The target is thiamine diphosphokinase from Staphylococcaceae, with the sequence: MKINVLLRETNVSLLSLNGDWAGVDKGALILLKSGIIPKYAFGDFDSVTETEFKVLKEQIEVEVVQSEKDYTDTELCLLSLVEAGYTEIDVYGAFGGRIDHELINIQLLQNEALRDVNIHLKDKQNDLSLLKSGKHGIMNEGFTYVSFIPLHEDTFLSLEGFKYDLTNEVVSPGKSLTVSNELKKEICNVTNSKDVLLIHSKDVLLIHSKDER

The starting antibody Fv, numbered sequentially along each chain, is: VH: DVQLQESGPSLVKPSQTLSLTCSVTGDSITSGSWSWIRKFPGNRLEYMGYVRSDGKTYYNPSLKSRISITRDTSKNQYYLDLNSVTTEDTATYYCANTYRGYWGQGTLVTVSA VL: DIVLTQSPATLSVTPGNSVSLSCRASQSVSVFLHWYQQKSHESPRLLIKFAKNLLSGIPSRFSGSGSGTDFTLSINSVETEDFGMYFCQQFSSTGKTFGGGTKLEIK

The predicted pose of the binder on its target:
Amino acid sequence: MKINVLLRETNVSLLSLNGDWAGVDKGALILLKSGIIPKYAFGDFDSVTETEFKVLKEQIEVEVVQSEKDYTDTELCLLSLVEAGYTEIDVYGAFGGRIDHELINIQLLQNEALRDVNIHLKDKQNDLSLLKSGKHGIMNEGFTYVSFIPLHEDTFLSLEGFKYDLTNEVVSPGKSLTVSNELKKEICNVTNSKDVLLIHSKDVLLIHSKDER
Amino acid sequence: DVQLQESGPSLVKPSQTLSLTCSVTGDSITSGSWSWIRKFPGNRLEYMGYVRSDGKTYYNPSLKSRISITRDTSKNQYYLDLNSVTTEDTATYYCANTYRGYWGQGTLVTVSA
Amino acid sequence: DIVLTQSPATLSVTPGNSVSLSCRASQSVSVFLHWYQQKSHESPRLLIKFAKNLLSGIPSRFSGSGSGTDFTLSINSVETEDFGMYFCQQFSSTGKTFGGGTKLEIK
């Protein structure tokens, strides 16, 4: 079972994405304003008017879950969707804004209940996921760079088919050896002895345009 | 309307395998997670395990060497196998989707010689 | 595994009085805790999701509070149909567990 999650504003076109939606706080309202009726909405909804909240409760078929301030609404959403039986979750609106929120969203991928679910934090330039220990085939899907961020000391990493191959190399947090690699085959092989973050990224294509920077 | 119904033997001898079936109507077992839970004499509940929408399973560590949960999506059924039972496995067994609050009526299984 | 300790084990009450049932977790479960009622000869009935969210069709005399490790189910003005077992259940990890239960009985 797959679902898309919107946390807040994203640079991805929401209507170009197929499947079910869940919204977190403002993200639920953005989905409704975009003509997408989410199956789920989570959060404290403190930035939503009373009228907007009434619309959310009337439009959403499955569940609206109201939270308390002393925990993250993203955690509430992801754990609730796993409990509902979802095994693939694409999360939009996880990047940008406050860096502390971004870092916490990334750290949630290590939660024991979430690490066995296929969760990707995405925007137009980035696709971030947890790569569990083991052997993996990585596909070239139109990103420029691929990076492996170690989460544990003394992680052994082998990369085959990349611009910069590695053979049983020891990597640890705080080192930059495994960033900004490139895939050189359609499918490349990764072996990691411990969990790592897998990050696909690309530069924004800059065509001469209005001053928006 | 979603209904869950347990079926299987009410009496099992020690050292045998306890096998139960949960028949689900009104929803697909590929939609959501589907659980086995038992209630012992004395009203203690134990979460035994579940099968995910993708077929992956999770088991209570206390049962991991003895438990198996499988499914047949064409019949919309999922199954419990509990190996090497003892009298301590005497309980009422429930199938459930705990997230949505769906429970079977329960089936009492007695383990005795 | 996360241990949930419910207290008291038995609570005797005269109908019309209010009660509170405790559930304490061995480590934080955030708000990922459900409350169930089970009457004699019935299957468990889900009352409250996510510590505080009362399900549709459950009487408003039921309420839940708490987060982290300390949770409370409250019943305002107990009615005769409320007697039975009450369980908390956590789902903050793949190792889902139940509390030992509280028996609510007539005084």

All structures and changes in binding described here are predictions, not measurements.

The first variant carries VL N53Y, in CDR-L2, and its predicted effect on affinity is detrimental. The original asparagine only grazes target V65 and Q66. The tyrosine variant cannot be placed reliably on the target, so contacts do not explain the loss, although the ring may be too bulky for this site.

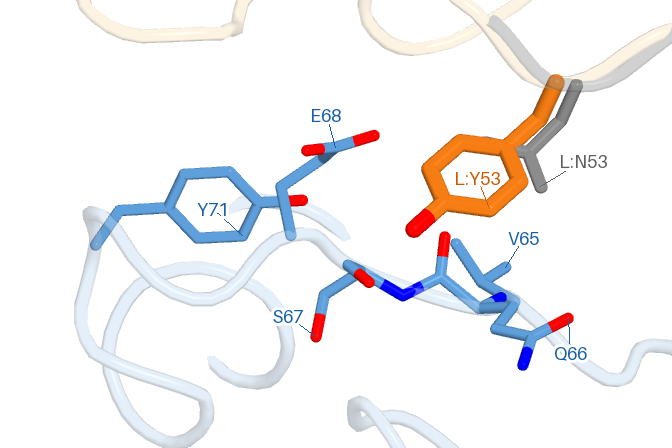
VL N53Y laid onto the earlier design's pose, with the old side chain in gray, the new one in orange and target V65, Q66, S67, E68 and Y71 in blue. Throughout, dashed lines are the polar contacts of just the one model drawn; a bond that most other predictions lack is treated as absent in the text.

In silico, the affinity of the VH Y99Q variant declines relative to the starting design. This CDR-H3 tyrosine rests against target Y40, S80, E83 and A84 and hydrogen-bonds to E63. The variant's binding geometry is uncertain, but glutamine, though able to form hydrogen bonds, probably cannot replace the broad packing surface of the ring.

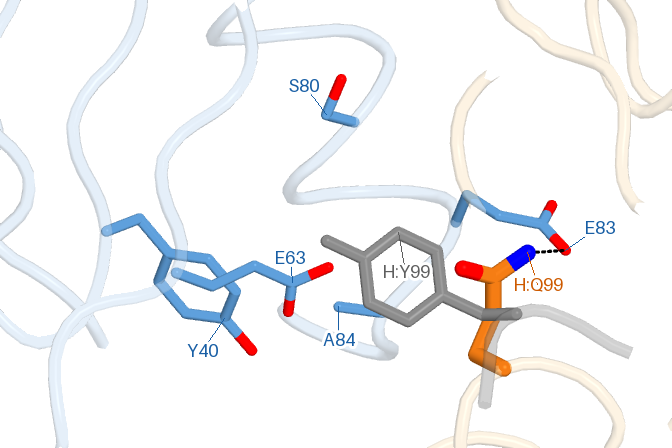
VH Y99Q with target Y40, E63, S80, E83 and A84.

When VL F32W is introduced into CDR-L1, the complex is predicted to be weaker. The phenylalanine lies against E75, L76 and L79 on a target helix, where the leucines offer a nonpolar surface. No dependable structure emerges with tryptophan, whose larger ring system may fit this patch less well.

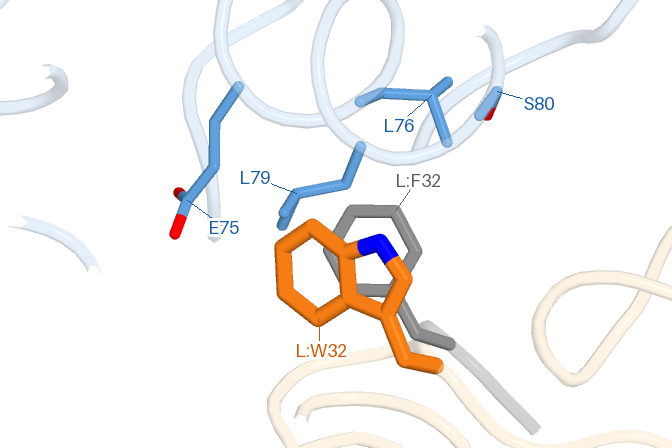
VL F32W with target E75, L76, L79 and S80.

For VH G32N, in CDR-H1, the computed verdict is a loss. The glycine makes only glancing contact with target M1, A84 and G85, and the position of the asparagine is unresolved. The site may have little room for a side chain, or the loop may need the backbone freedom of glycine.

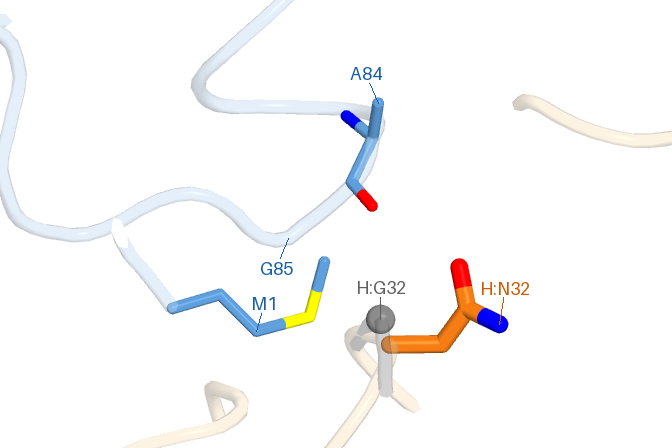
VH G32N with target M1, A84 and G85.

For the VH G32I variant, the predicted affinity declines sharply, and the starting design remains the best design so far. Again no trustworthy model shows what replaces the light contacts of glycine. Since a polar and a nonpolar replacement both fare worse, size or backbone geometry is a likelier cause than polarity.

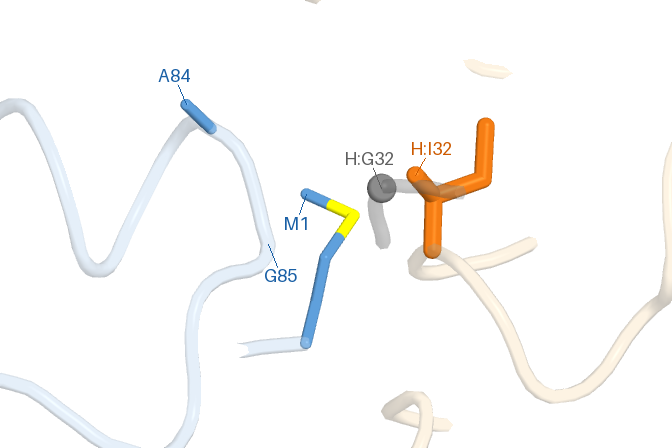
VH G32I with target M1, A84 and G85.

The modelled grip of the VH S33N variant on the target tightens markedly. The CDR-H1 serine merely brushes target V82, E83, A84 and G85, whereas asparagine hydrogen-bonds to the backbone of V82 and E83. These residues lie near the end of a helix, where backbone carbonyls often lack partners, and the longer amide side chain plausibly reaches them where serine cannot. The gain comes even though VH S53 loses its hydrogen bond to the backbone of target M1 and VL K52 loses its packing against target E68. This substitution is carried forward.

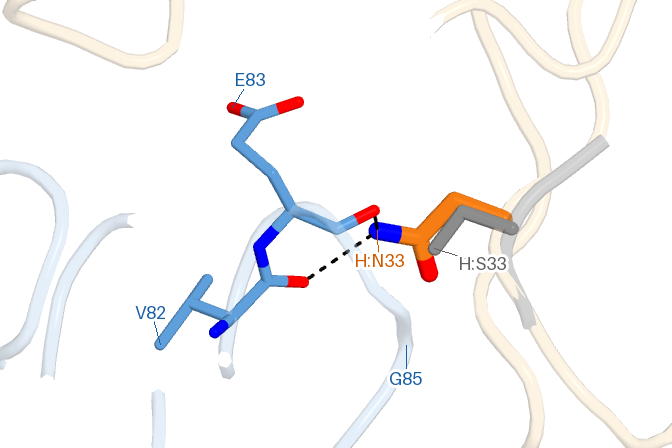
VH S33N with target V82, E83 and G85.

The expected effect of VH N33L on affinity is strongly detrimental. Leucine is similar in size to asparagine and leans on target E83, but its side chain cannot hydrogen-bond to the backbone of V82 and E83. This suggests that the value of asparagine lies in its amide more than its bulk.

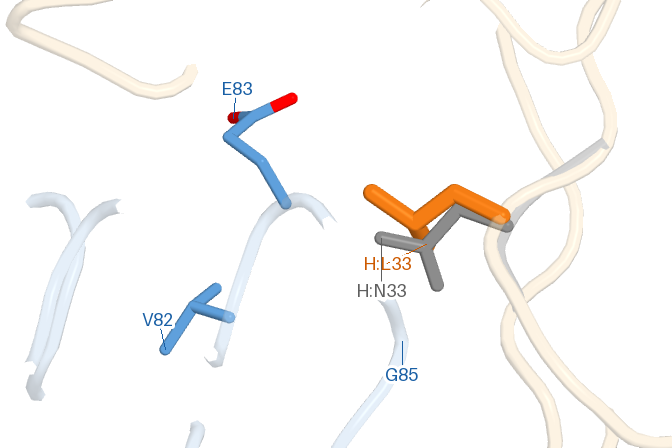
VH N33L with target V82, E83 and G85.

In silico, the affinity of the VH S53K variant falls far below that of the best design so far. The CDR-H2 serine sits against target M1 and hydrogen-bonds to the backbone of G85. The lysine variant has no reliable placement, but a long, charged side chain seems unlikely to reproduce the close approach of a small hydroxyl.

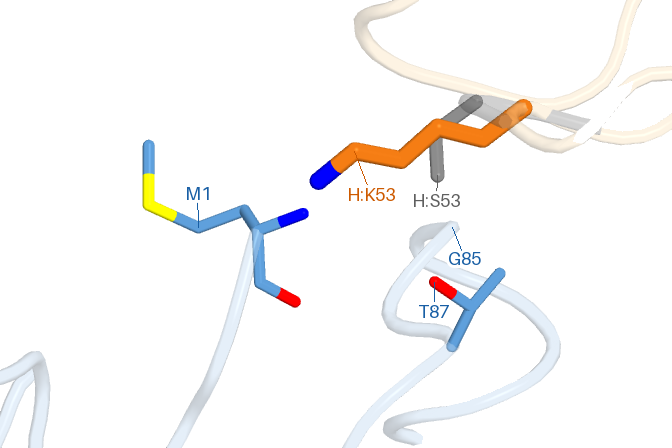
VH S53K with target M1, G85 and T87.

When VL F50Q is introduced into CDR-L2, the modelled complex is tighter. In the best design so far, the phenylalanine packs against target S80. Glutamine instead hydrogen-bonds to that serine and lies against target V65 and L76, so it appears better matched to a surface that mixes a hydroxyl with nonpolar groups. Elsewhere, VL T94 gains hydrogen bonds to target E112 through its backbone and side chain, which may contribute. The substitution is retained alongside VH S33N.

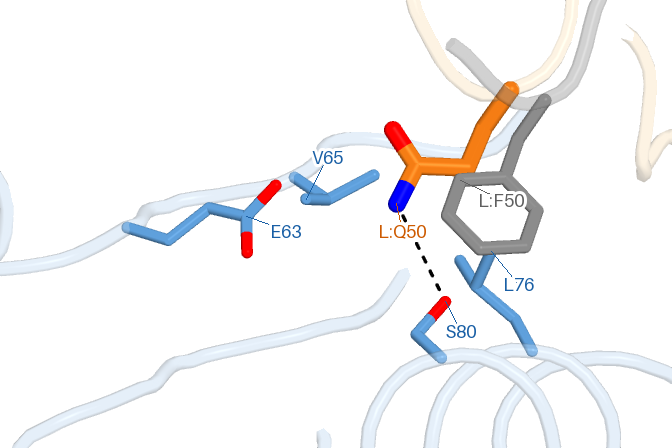
VL F50Q with target E63, V65, L76 and S80.

For VL F91K, in CDR-L3, the computed verdict is a large loss. Both side chains pack against target E83, and the lysine forms no salt bridge despite its opposite charge. Packing is also lost between VH Y99 and target S80 and between VL F32 and target E75, while VH R100 comes close to the like charge of target K39. The aromatic ring may therefore help to hold the surrounding interface in position.

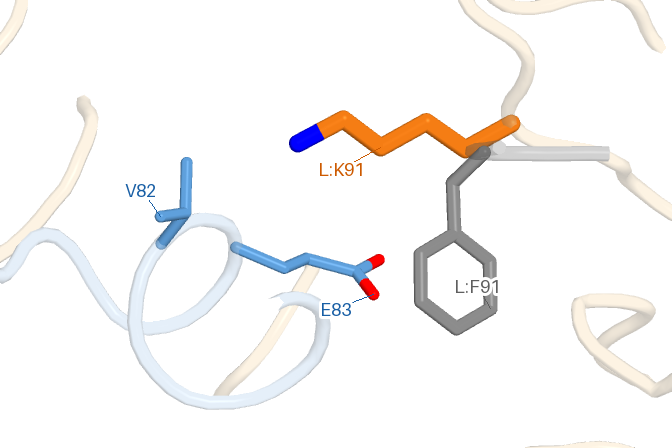
VL F91K with target V82 and E83.

For the VH N33I variant, the predicted affinity declines. Isoleucine makes packing contacts with target E83 and G85 but gives up the hydrogen bonds to the backbone of V82 and E83. VH K56 is no longer near the like-charged target K132, yet any relief is insufficient. As with leucine, nonpolar contact seems a poor exchange for hydrogen bonding here.

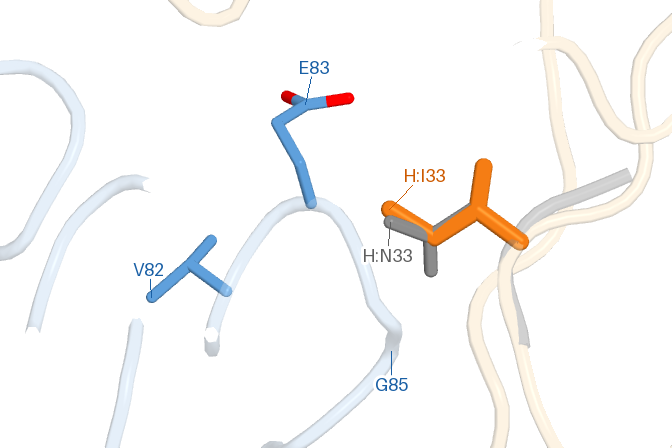
VH N33I with target V82, E83 and G85.

The modelled grip of the VL K49Y variant loosens greatly. Although it belongs to the framework, this lysine forms a salt bridge with target E63, while tyrosine hardly reaches E63 and V65. VL F32 also loses its packing against target E75, and VL T94 its hydrogen bonds to target E112. The charge pair probably anchors the binder in a way that supports these other contacts.

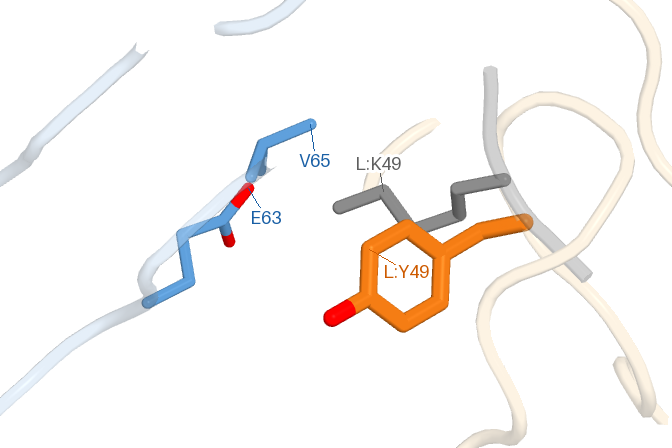
VL K49Y with target E63 and V65.

The predicted effect of VL K52I, in CDR-L2, is beneficial. The lysine at this stage lies against target S67 and E68, and isoleucine keeps only the contact with S67, which does not itself explain the gain. The benefit may be indirect: VL S30 now hydrogen-bonds to target E75, and VL N53 packs against target Q66 and hydrogen-bonds to its backbone. This variant becomes the best design so far.

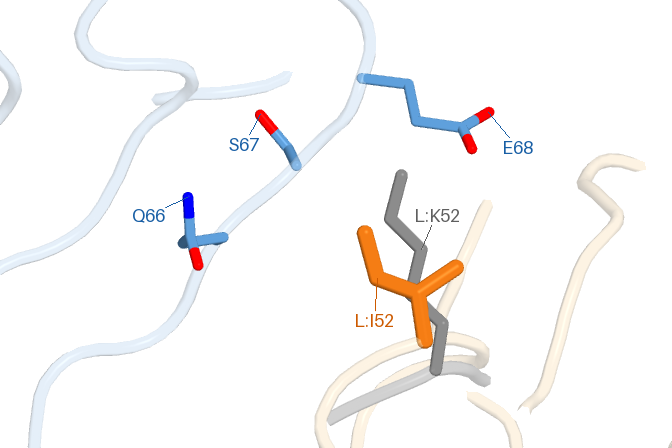
VL K52I with target Q66, S67 and E68.

In silico, the affinity of the VH K56Y variant declines relative to that design. The CDR-H2 lysine forms a salt bridge with target D116 while lying near target K132. Tyrosine removes the like-charge pairing but only skims D116, and the hydrogen bonds between VL T94 and target E112 disappear. The lost interactions apparently outweigh any repulsion relieved, and the lysine stays.

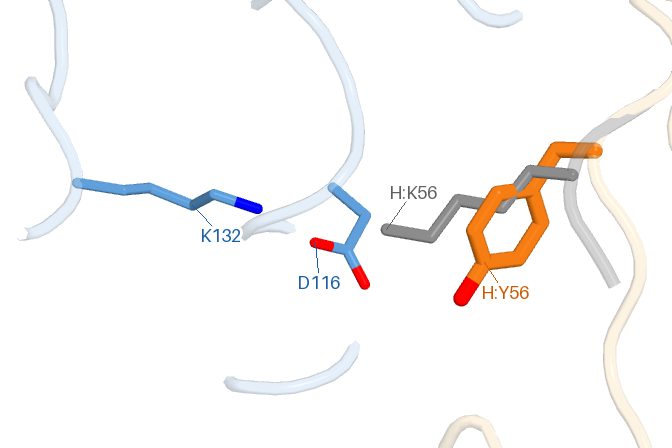
VH K56Y with target D116 and K132.

The best design overall combines VH S33N, VL F50Q and VL K52I. It has a confidently modelled interface and is predicted to bind far better than the starting design. Its sequence is: VH: DVQLQESGPSLVKPSQTLSLTCSVTGDSITSGNWSWIRKFPGNRLEYMGYVRSDGKTYYNPSLKSRISITRDTSKNQYYLDLNSVTTEDTATYYCANTYRGYWGQGTLVTVSA VL: DIVLTQSPATLSVTPGNSVSLSCRASQSVSVFLHWYQQKSHESPRLLIKQAINLLSGIPSRFSGSGSGTDFTLSINSVETEDFGMYFCQQFSSTGKTFGGGTKLEIK

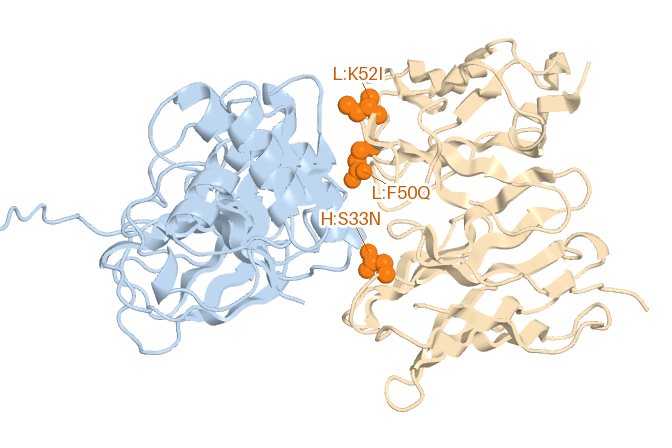
The whole final complex, with the target in pale blue, the binder in pale orange and the side chains that differ from the start as orange spheres.

Taken together, the predictions favor a binder that meets the target's helical surface from E75 to A84 with both aromatic packing and well-placed amides. VH Y99, VL F32 and VL F91 supply the rings, while VH N33 hydrogen-bonds to the backbone of target V82 and E83, and VL Q50 to target S80. Beside target M1 and G85, small residues are preferred, namely glycine at VH 32 and serine at VH 53. Isoleucine is favored over lysine at VL 52, possibly because it lets VL S30 and VL N53 engage.

The target's acidic residues provide the other modelled anchors. Target E63 pairs with VL K49 and VH R100, target E83 with VL K96, and target D116 with VH K56, while target E112 takes hydrogen bonds from VL T94. The predictions argue against exchanging VL K49 or VH K56 for tyrosine, but also against placing lysine at VL 91 merely because an acid is near. They likewise disfavor aliphatic side chains at VH 33, glutamine at VH 99, and the larger replacements tried at VH 32, VH 53, VL 32 and VL 53.